# A nanobody against a DUF4286 domain-containing protein from Endozoicomonas

Target sequence: MIYEVNCMIPASRRDEFLGWLELHVKQLLRIDGFEDATISCLNEDERLPDEHAGFCVQYFLKDSSSFDHYLQEHASTMRQDGLNRFGSDLKIYRRLLSSPVFSSQ

Starting nanobody, numbered sequentially along the chain: QVQLVESGGGLVQPRGSLRLSCAASGFLEDVLGYSWYRQAPGKEREMVSTITVDGDPTNYSDSVKGRFTISRDNAKNTVYLHMNSLKPEDTAVYYCNAFDLLEDPWGQGTQVTVSS

In silico complex, binder last:
């Protein structure tokens, strides 16, 4: 299962946010069932405003019950730090993706 | 386009009780859970409690465990925070939030004041 988090932040805060985001992702990877993650830049996205930077985080989870555990036990606490640092400057939307139907690896 | 409206705040004496309500409306199909946060003057917003749309399990911050209970009325799309044994430290604006896939909706907050 893939938990995808798309983050959008004013361009003036890009480097501050990316530095925080890398540490935040490492913290989530300590949660049971979080196996790996990637951070990519959003190049084109209909929700990405002018003068903003965008990042797509993909978390690779063992199964859907691991996501349910995250939602129940961790999600509100892990979101608290980003809220307090970036406030309304940080906009987020999410997707839940099943296991890949094809992988070249 | 989830709207959240908090109510039930007020002035209460120490060791008193209060019930907060968060009425959810709009497009709720992508909402996976609800949380209460609070923010005291000059402090950061902190998580208080979380409930999933399935209604179980719940979660609580250590500062409120045993005193606060979160619940949900599915028929009314309303989340409650039952606060007991209130302390002056519980004085804050209480915010409702939804874990929504499409955005991060927040209510405008409801003030709780515990007199010292």
């Amino acid at each position: 299962m893939i938990y995808e988090v798309n983050c959008m932040i004013p361009a003036s805060r890009r480097d501050e946010f990316l530095g925080w985001l890398e540490l935040h992702v490492k913290q989530l990877l300590r949660i049971d069932g979080f196996e790996d993650a990637t951070i990519s830049c959003l190049n084109e996205d209909e929700r990405l405003p002018d003068e903003h930077a965008g990042f797509c985080v993909q978390y690779f989870l063992k199964d859907s019950s691991s996501f349910d555990h995250y939602l129940q036990e961790h999600a509100s606490t892990m979101r608290q730090d980003g809220l307090n640092r970036f406030g309304s400057d940080l906009k987020i939307y999410r997707r839940l993706l099943s296991s890949p139907v094809f992988s070249s690896q | 386009q989830v709207q959240l409206v908090e109510s039930g705040g007020g002035l209460v004496q120490p060791r008193g009780s209060l019930r907060l309500s968060c009425a959810a409306s709009g497009f709720l199909e992508d909402v996976l859970g609800y949380s209460w946060y609070r923010q005291a003057p000059g402090k950061e917003r902190e998580m208080v409690s979380t409930i999933t749309v399935d209604g179980d399990p719940t979660n609580y911050s250590d500062s409120v465990k045993g005193r606060f209970t979160i619940s949900r009325d599915n028929a009314k799309n309303t989340v409650y925070l039952h606060m007991n044994s209130l302390k002056p430290e519980d004085t804050a604006v209480y915010y409702c939030n939804a874990f929504d896939l499409l955005e991060d909706p927040w209510g405008q907050g409801t003030q709780v004041t515990v007199s010292s």

Every structure and effect reported here was predicted by computation, not measured.

## CDR2 beside the target's helical face

We began by changing the nanobody's asparagine 59 to valine, which was predicted to be severely damaging. This CDR2 residue had hydrogen-bonded to the backbone of target Glu73, and the mutant could not be placed confidently on the target. Valine has no polar side-chain atoms, so the missing bond was a plausible cause.

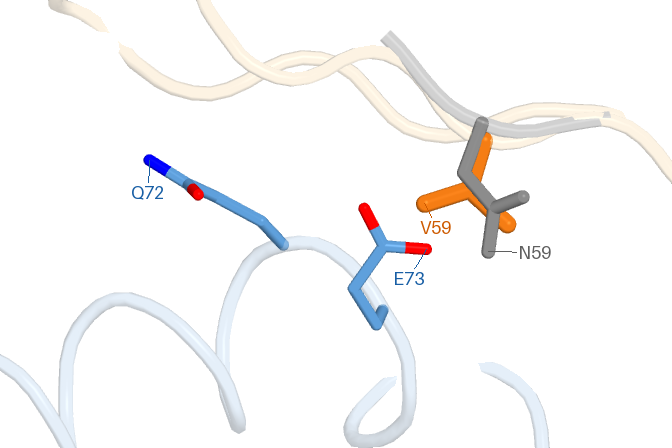
Asparagine 59 to valine, laid onto the earlier pose near target Gln72 and Glu73, with the old side chain gray, the new one orange and target residues blue. Dashes in these pictures mark polar contacts in a single prediction; a bond that most other predictions lack is treated as absent in the text.

## CDR3 between helix and strands

The next mutant combined proline 57 to serine, phenylalanine 99 to tyrosine and leucine 102 to phenylalanine. Together they were expected to reduce affinity sharply. Pro57 in CDR2 had rested against target Gln72, while the backbone of Leu102 had bonded to target Arg47. Phe99 had nestled among the target's Tyr3, Phe67, Leu71, Ala75, Arg79 and Arg94. No reliable complex emerged, and we could not single out one substitution as the cause.

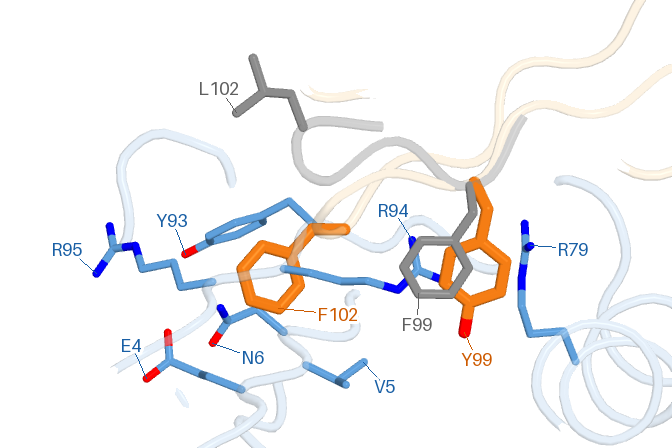
Phenylalanine 99 to tyrosine and leucine 102 to phenylalanine, overlaid on the earlier pose with target residues including Arg79, Tyr93 and Arg94.

Changing leucine 101 to phenylalanine was predicted to be highly damaging. Leu101 had made a backbone-to-backbone hydrogen bond with target Arg94 and laid its side chain against target Leu96. The mutant's position was uncertain; perhaps the larger, rigid ring could not fit while the two backbones stayed close.

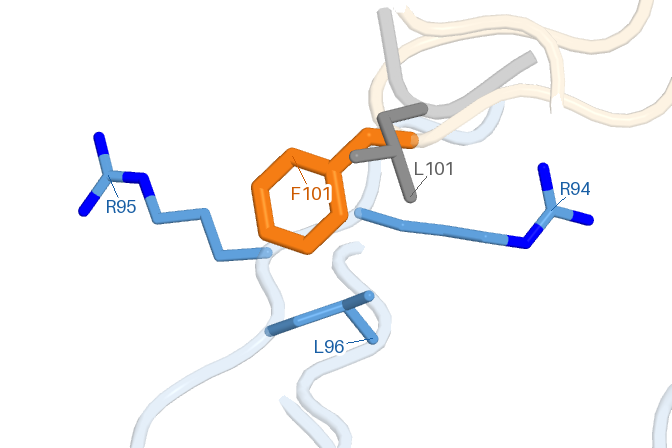
Leucine 101 to phenylalanine, overlaid on the earlier pose beside target Arg94, Arg95 and Leu96.

With aspartate 104 to histidine, the expected affinity fell steeply. Asp104 had formed a salt bridge with target Arg79, and the mutant had no dependable pose. Histidine carries no negative charge, so it probably made a poor partner for the arginine.

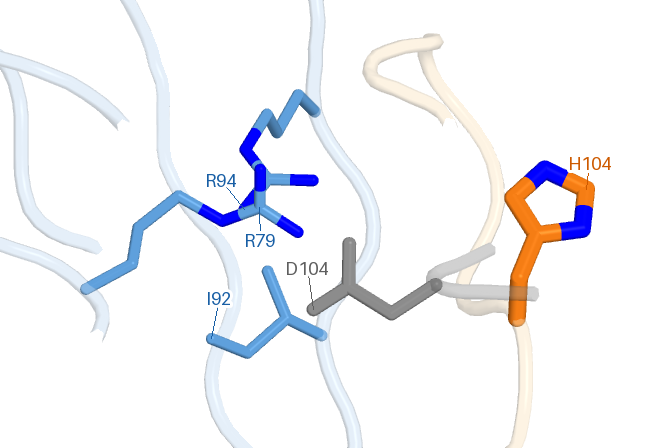
Aspartate 104 to histidine, overlaid on the earlier pose near target Arg79, Ile92 and Arg94.

Phenylalanine 99 to asparagine was also predicted to do heavy damage. The ring had reached both the target's helical face and its strands, and without it the complex became uncertain. A short, neutral amide presumably gave up that packing while offering little to target Arg79 and Arg94 in return.

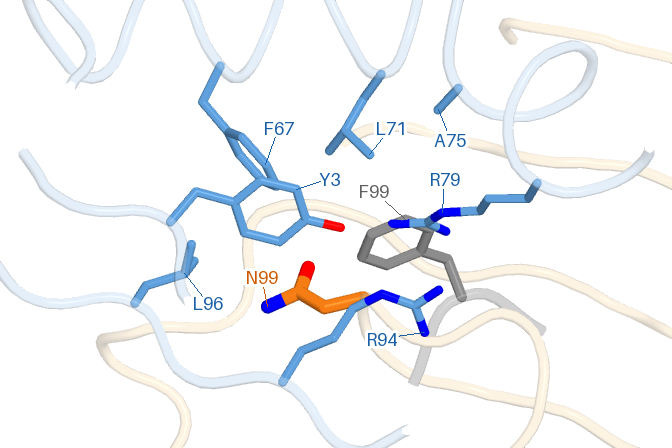
Phenylalanine 99 to asparagine among target Tyr3, Phe67, Leu71, Ala75, Arg79, Arg94 and Leu96.

Leucine 102 to glutamate was expected to enhance affinity. Leucine had engaged Arg47, in a target loop, only through its backbone. Glutamate kept that hydrogen bond and added a salt bridge, suggesting that a polar side chain made better use of the arginine. This mutant became the best design so far.

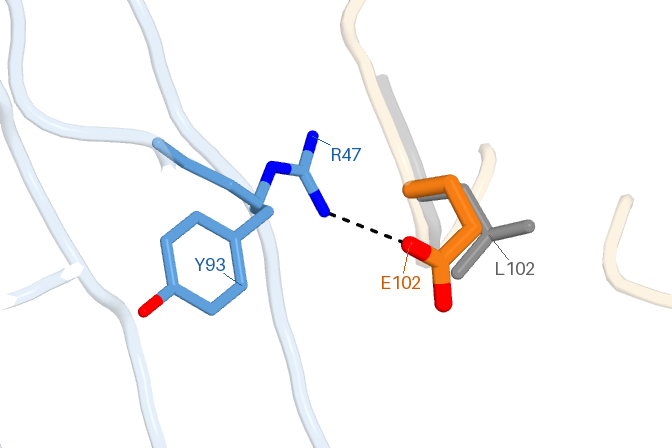
Leucine 102 to glutamate beside target Arg47 and Tyr93.

## CDR1 at target Ser76

On that background, serine 35 to alanine was predicted to be very damaging. The nanobody's Ser35 had hydrogen-bonded to target Ser76, and the mutant lacked a convincing placement. Because alanine differs only by the missing hydroxyl, that group seemed to matter at this stage.

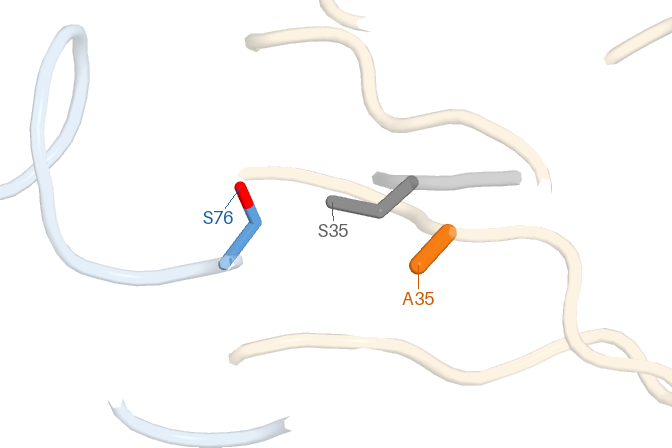
Serine 35 to alanine near target Ser76.

## CDR3 along target Arg94

We next changed aspartate 100 to tryptophan, and a large reduction in affinity was expected. Asp100 had bonded to target Arg94 through its backbone, which tryptophan could in principle also do. The old contact therefore did not explain the mutant's uncertain pose, although a change in loop shape was possible.

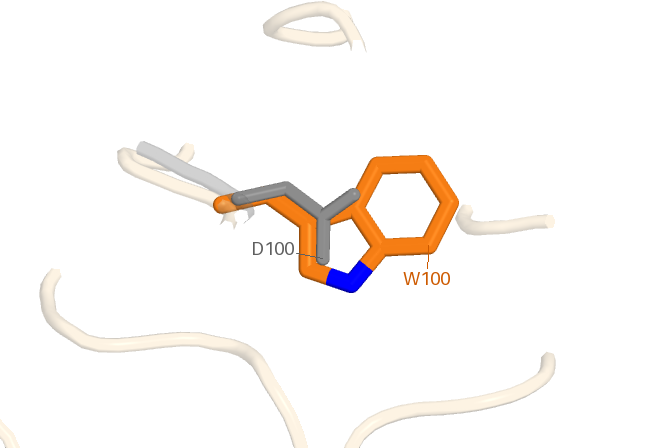
Aspartate 100 to tryptophan, with no target residue close enough to be drawn.

Aspartate 104 to leucine was predicted to be strongly damaging. In the best design so far, Asp104 formed salt bridges with both Arg79 and Arg94 of the target. Leucine could make neither, and no trustworthy complex was found. Like histidine, it pointed to a need for negative charge here.

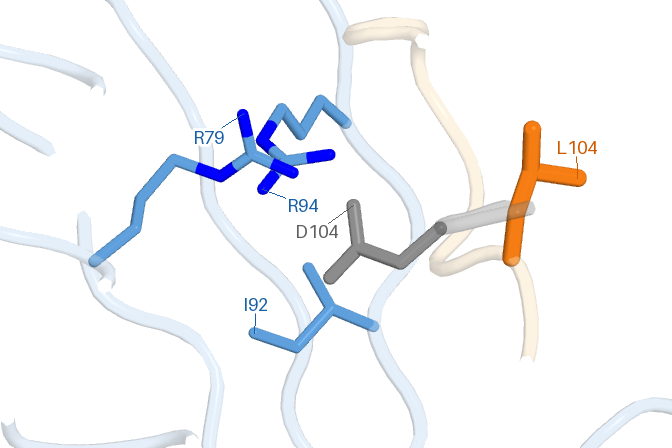
Aspartate 104 to leucine, overlaid on the earlier pose near target Arg79, Ile92 and Arg94.

For leucine 101 to threonine, the prediction was a severe loss of affinity. The mutant's placement was doubtful, leaving no assurance that the backbone bond to target Arg94 survived. Threonine is shorter and more polar than leucine, and probably covered target Leu96 less well.

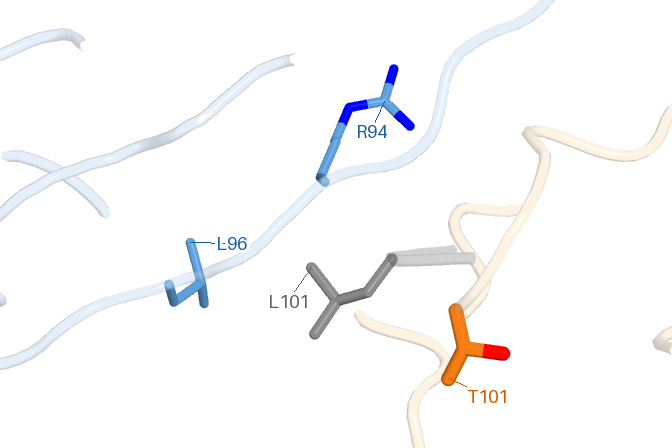
Leucine 101 to threonine, overlaid on the earlier pose beside target Arg94 and Leu96.

## CDR2 over target Leu71 and Gln72

Threonine 52 to valine was predicted to be advantageous. Both side chains lay against target Leu71 and Gln72, and the mutant gained a hydrogen bond from the backbone of its Thr58 to target Gln72. Valine has nearly threonine's shape, with a methyl in place of the hydroxyl, which likely suited the nonpolar leucine. We carried Val52 forward alongside Glu102.

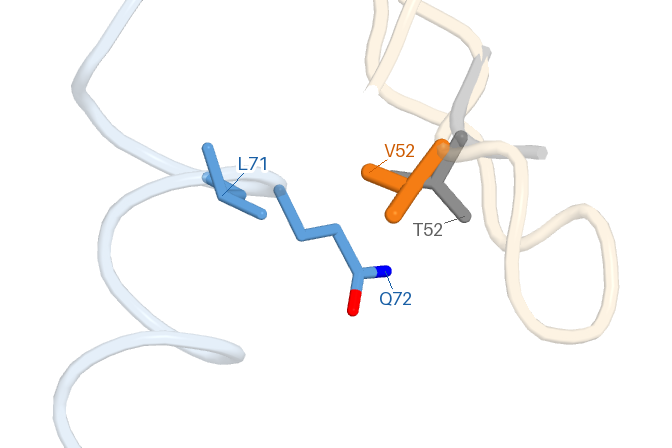
Threonine 52 to valine against target Leu71 and Gln72.

Proline 57 to leucine was predicted to be tolerated, leaving the design about level. Leucine leaned on target Gln72 just as proline had, so the rigid ring appeared dispensable. The best design so far kept its proline.

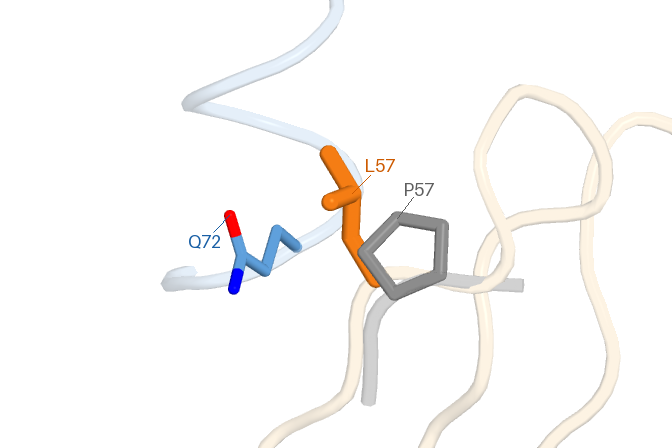
Proline 57 to leucine beside target Gln72.

## CDR2 and CDR3 across the helix and strands

One mutant brought together threonine 50 to asparagine, phenylalanine 99 to valine and leucine 101 to tyrosine. It was expected to reduce affinity greatly. Thr50 in CDR2 had hydrogen-bonded to target Ser76, Phe99 had filled the space between helix and strands, and Leu101 had touched target Leu96. The new pose was unreliable. Tyrosine recalled the unfavorable ring tried at 101, but any of these substitutions could have contributed.

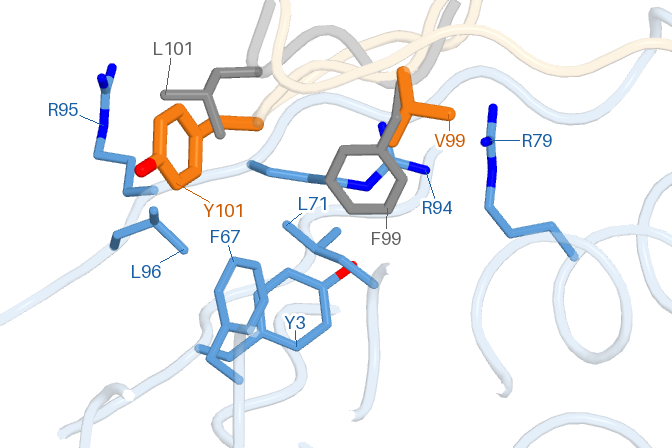
Phenylalanine 99 to valine and leucine 101 to tyrosine, overlaid on the earlier pose with target residues including Tyr3, Phe67, Arg94 and Leu96.

Leucine 101 to serine was predicted to be badly damaging. Serine offered little to replace leucine's contact with target Leu96, and the complex was again poorly defined. With larger and smaller replacements both faring badly, this position seemed to need leucine's particular size and nonpolar shape.

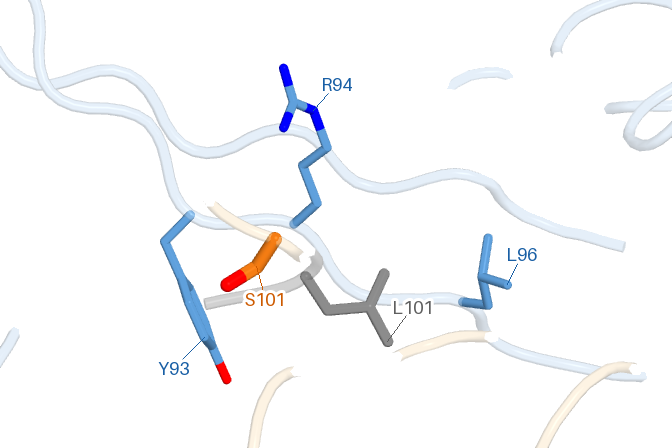
Leucine 101 to serine near target Tyr93, Arg94 and Leu96.

Threonine 50 to glutamate was expected to reduce affinity, though less drastically. Glutamate touched target Ser76 without making threonine's hydrogen bond. In the nanobody framework, Tyr37 lost its packing and backbone-directed bond to target Ser76, and Arg45 lost its backbone bond to target Asn84. New contacts from Tyr37 to target Leu83 and from Leu101 to target Arg94 evidently did not compensate. The longer, charged side chain may have pushed this face out of register.

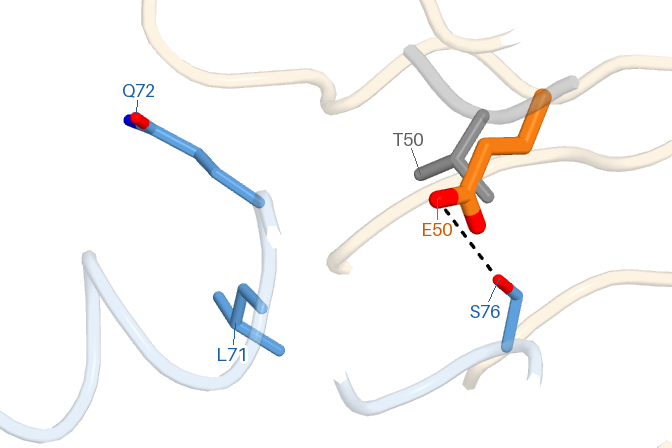
Threonine 50 to glutamate near target Leu71, Gln72 and Ser76.

We then combined proline 57 to leucine, phenylalanine 99 to glutamate and glutamate 103 to glycine, a set predicted to be advantageous. Leu57 kept the contact with target Gln72. Glu99 gave up the ring's contacts with target Phe67, Leu71 and Ala75, but hydrogen-bonded to target Tyr3 and both packed against and formed salt bridges with target Arg79 and Arg94. Glu103 had only grazed target Ile92 and Arg94, whereas Gly103 bonded to that arginine through its backbone. Elsewhere, Leu101 gained packing against target Arg94, while Arg45 lost contact with target Leu83 and Thr50 lost its bond to target Ser76.

Glutamate's reach and charge may have supplied what asparagine lacked at 99, and glycine may have let the loop settle closer. Leu57 alone had made little difference, which pointed toward the CDR3 pair, but neither was tested separately. All three substitutions entered the best design so far.

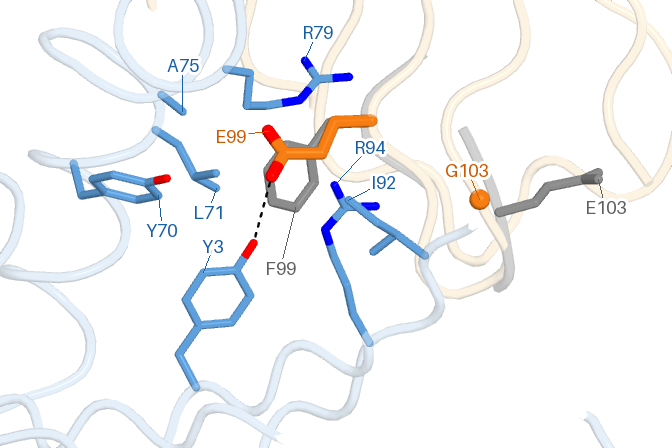
Phenylalanine 99 to glutamate and glutamate 103 to glycine, with target residues including Tyr3, Arg79, Ile92 and Arg94.

## Around target Gln72 and Arg47

Valine 52 to alanine left the expected affinity essentially unchanged. Alanine still touched target Leu71, though it no longer reached target Gln72. The earlier gain over threonine may thus have owed more to nonpolar character than to bulk. We retained Val52.

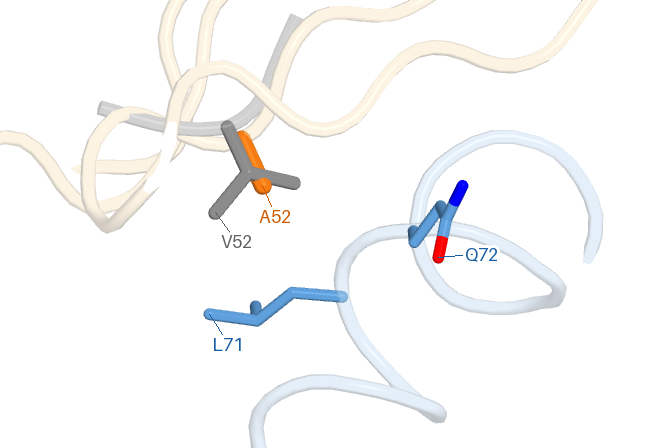
Valine 52 to alanine beside target Leu71 and Gln72.

Glutamate 102 to glutamine was predicted to be tolerated, with no real gain or loss. A hydrogen bond to target Arg47 replaced the salt bridge, suggesting that a polar group at this reach was sufficient even without charge. Glu102 stayed in place.

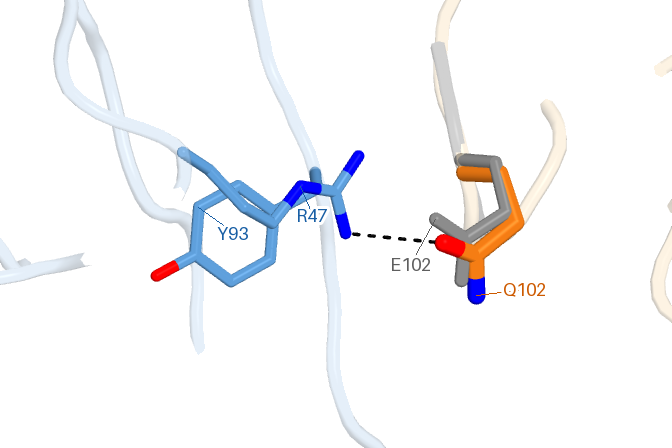
Glutamate 102 to glutamine beside target Arg47 and Tyr93.

Leucine 57 to glycine was likewise predicted to be neutral. Glycine only brushed target Gln72, where leucine had rested against it, so this side-chain contact apparently contributed little. Leu57 was kept.

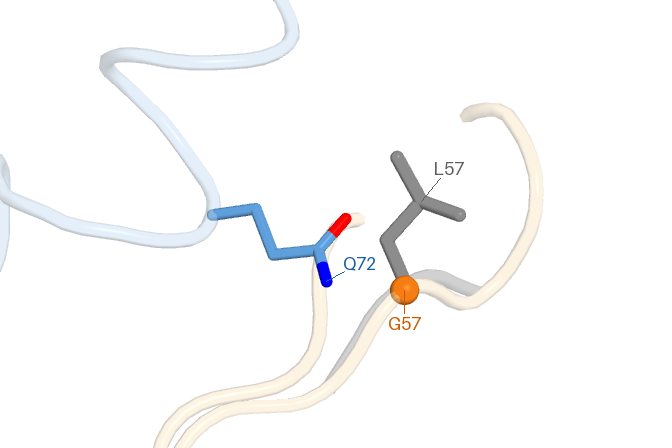
Leucine 57 to glycine near target Gln72.

## The whole interface

The best design overall carried threonine 52 to valine, proline 57 to leucine, phenylalanine 99 to glutamate, leucine 102 to glutamate and glutamate 103 to glycine. It had a confidently modelled interface and was predicted to be far better than the starting nanobody.

Its sequence: QVQLVESGGGLVQPRGSLRLSCAASGFLEDVLGYSWYRQAPGKEREMVSTIVVDGDLTNYSDSVKGRFTISRDNAKNTVYLHMNSLKPEDTAVYYCNAEDLEGDPWGQGTQVTVSS

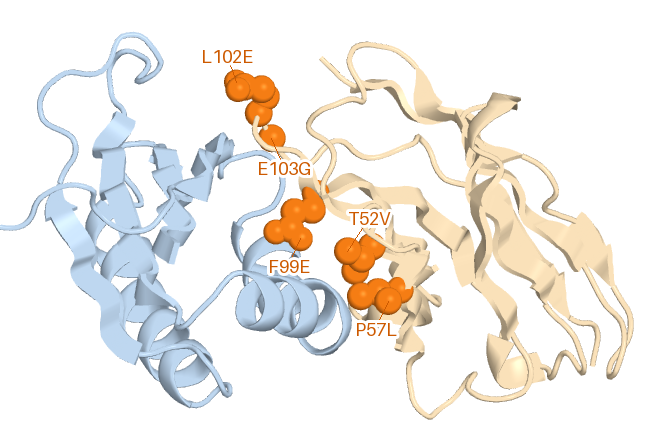
The whole final complex, with the target pale blue, the nanobody pale orange and side chains that differ from the start as orange spheres.

The predictions favored a CDR3 that engaged the target's arginines. They supported aspartate at nanobody position 104 and, together with Gly103, glutamate at 99, both facing target Arg79 and Arg94. At 102, either glutamate or glutamine served target Arg47. The backbones of Asp100, Leu101 and Gly103 bonded to target Arg94, with leucine the preferred side chain against target Leu96.

On the target's helical face, the predictions favored a small nonpolar residue at nanobody position 52 against target Leu71, while position 57 accepted proline, leucine or glycine. They also favored keeping Asn59, which ended up bonded to the backbone of target Gln72, and the small hydroxyl residues Ser35 and Thr50, although neither retained its bond to target Ser76. The nanobody's Leu32, Tyr37, Glu44, Arg45, Met47, Asn97 and Trp106 added contacts but were never varied. Its Asp54 remained near the like charge of target Asp68, also untested.

The predictions argued against removing the charge at 104, replacing Leu101 with a ring or a small polar residue, and placing valine at 59, alanine at 35, glutamate at 50, asparagine at 99 or tryptophan at 100.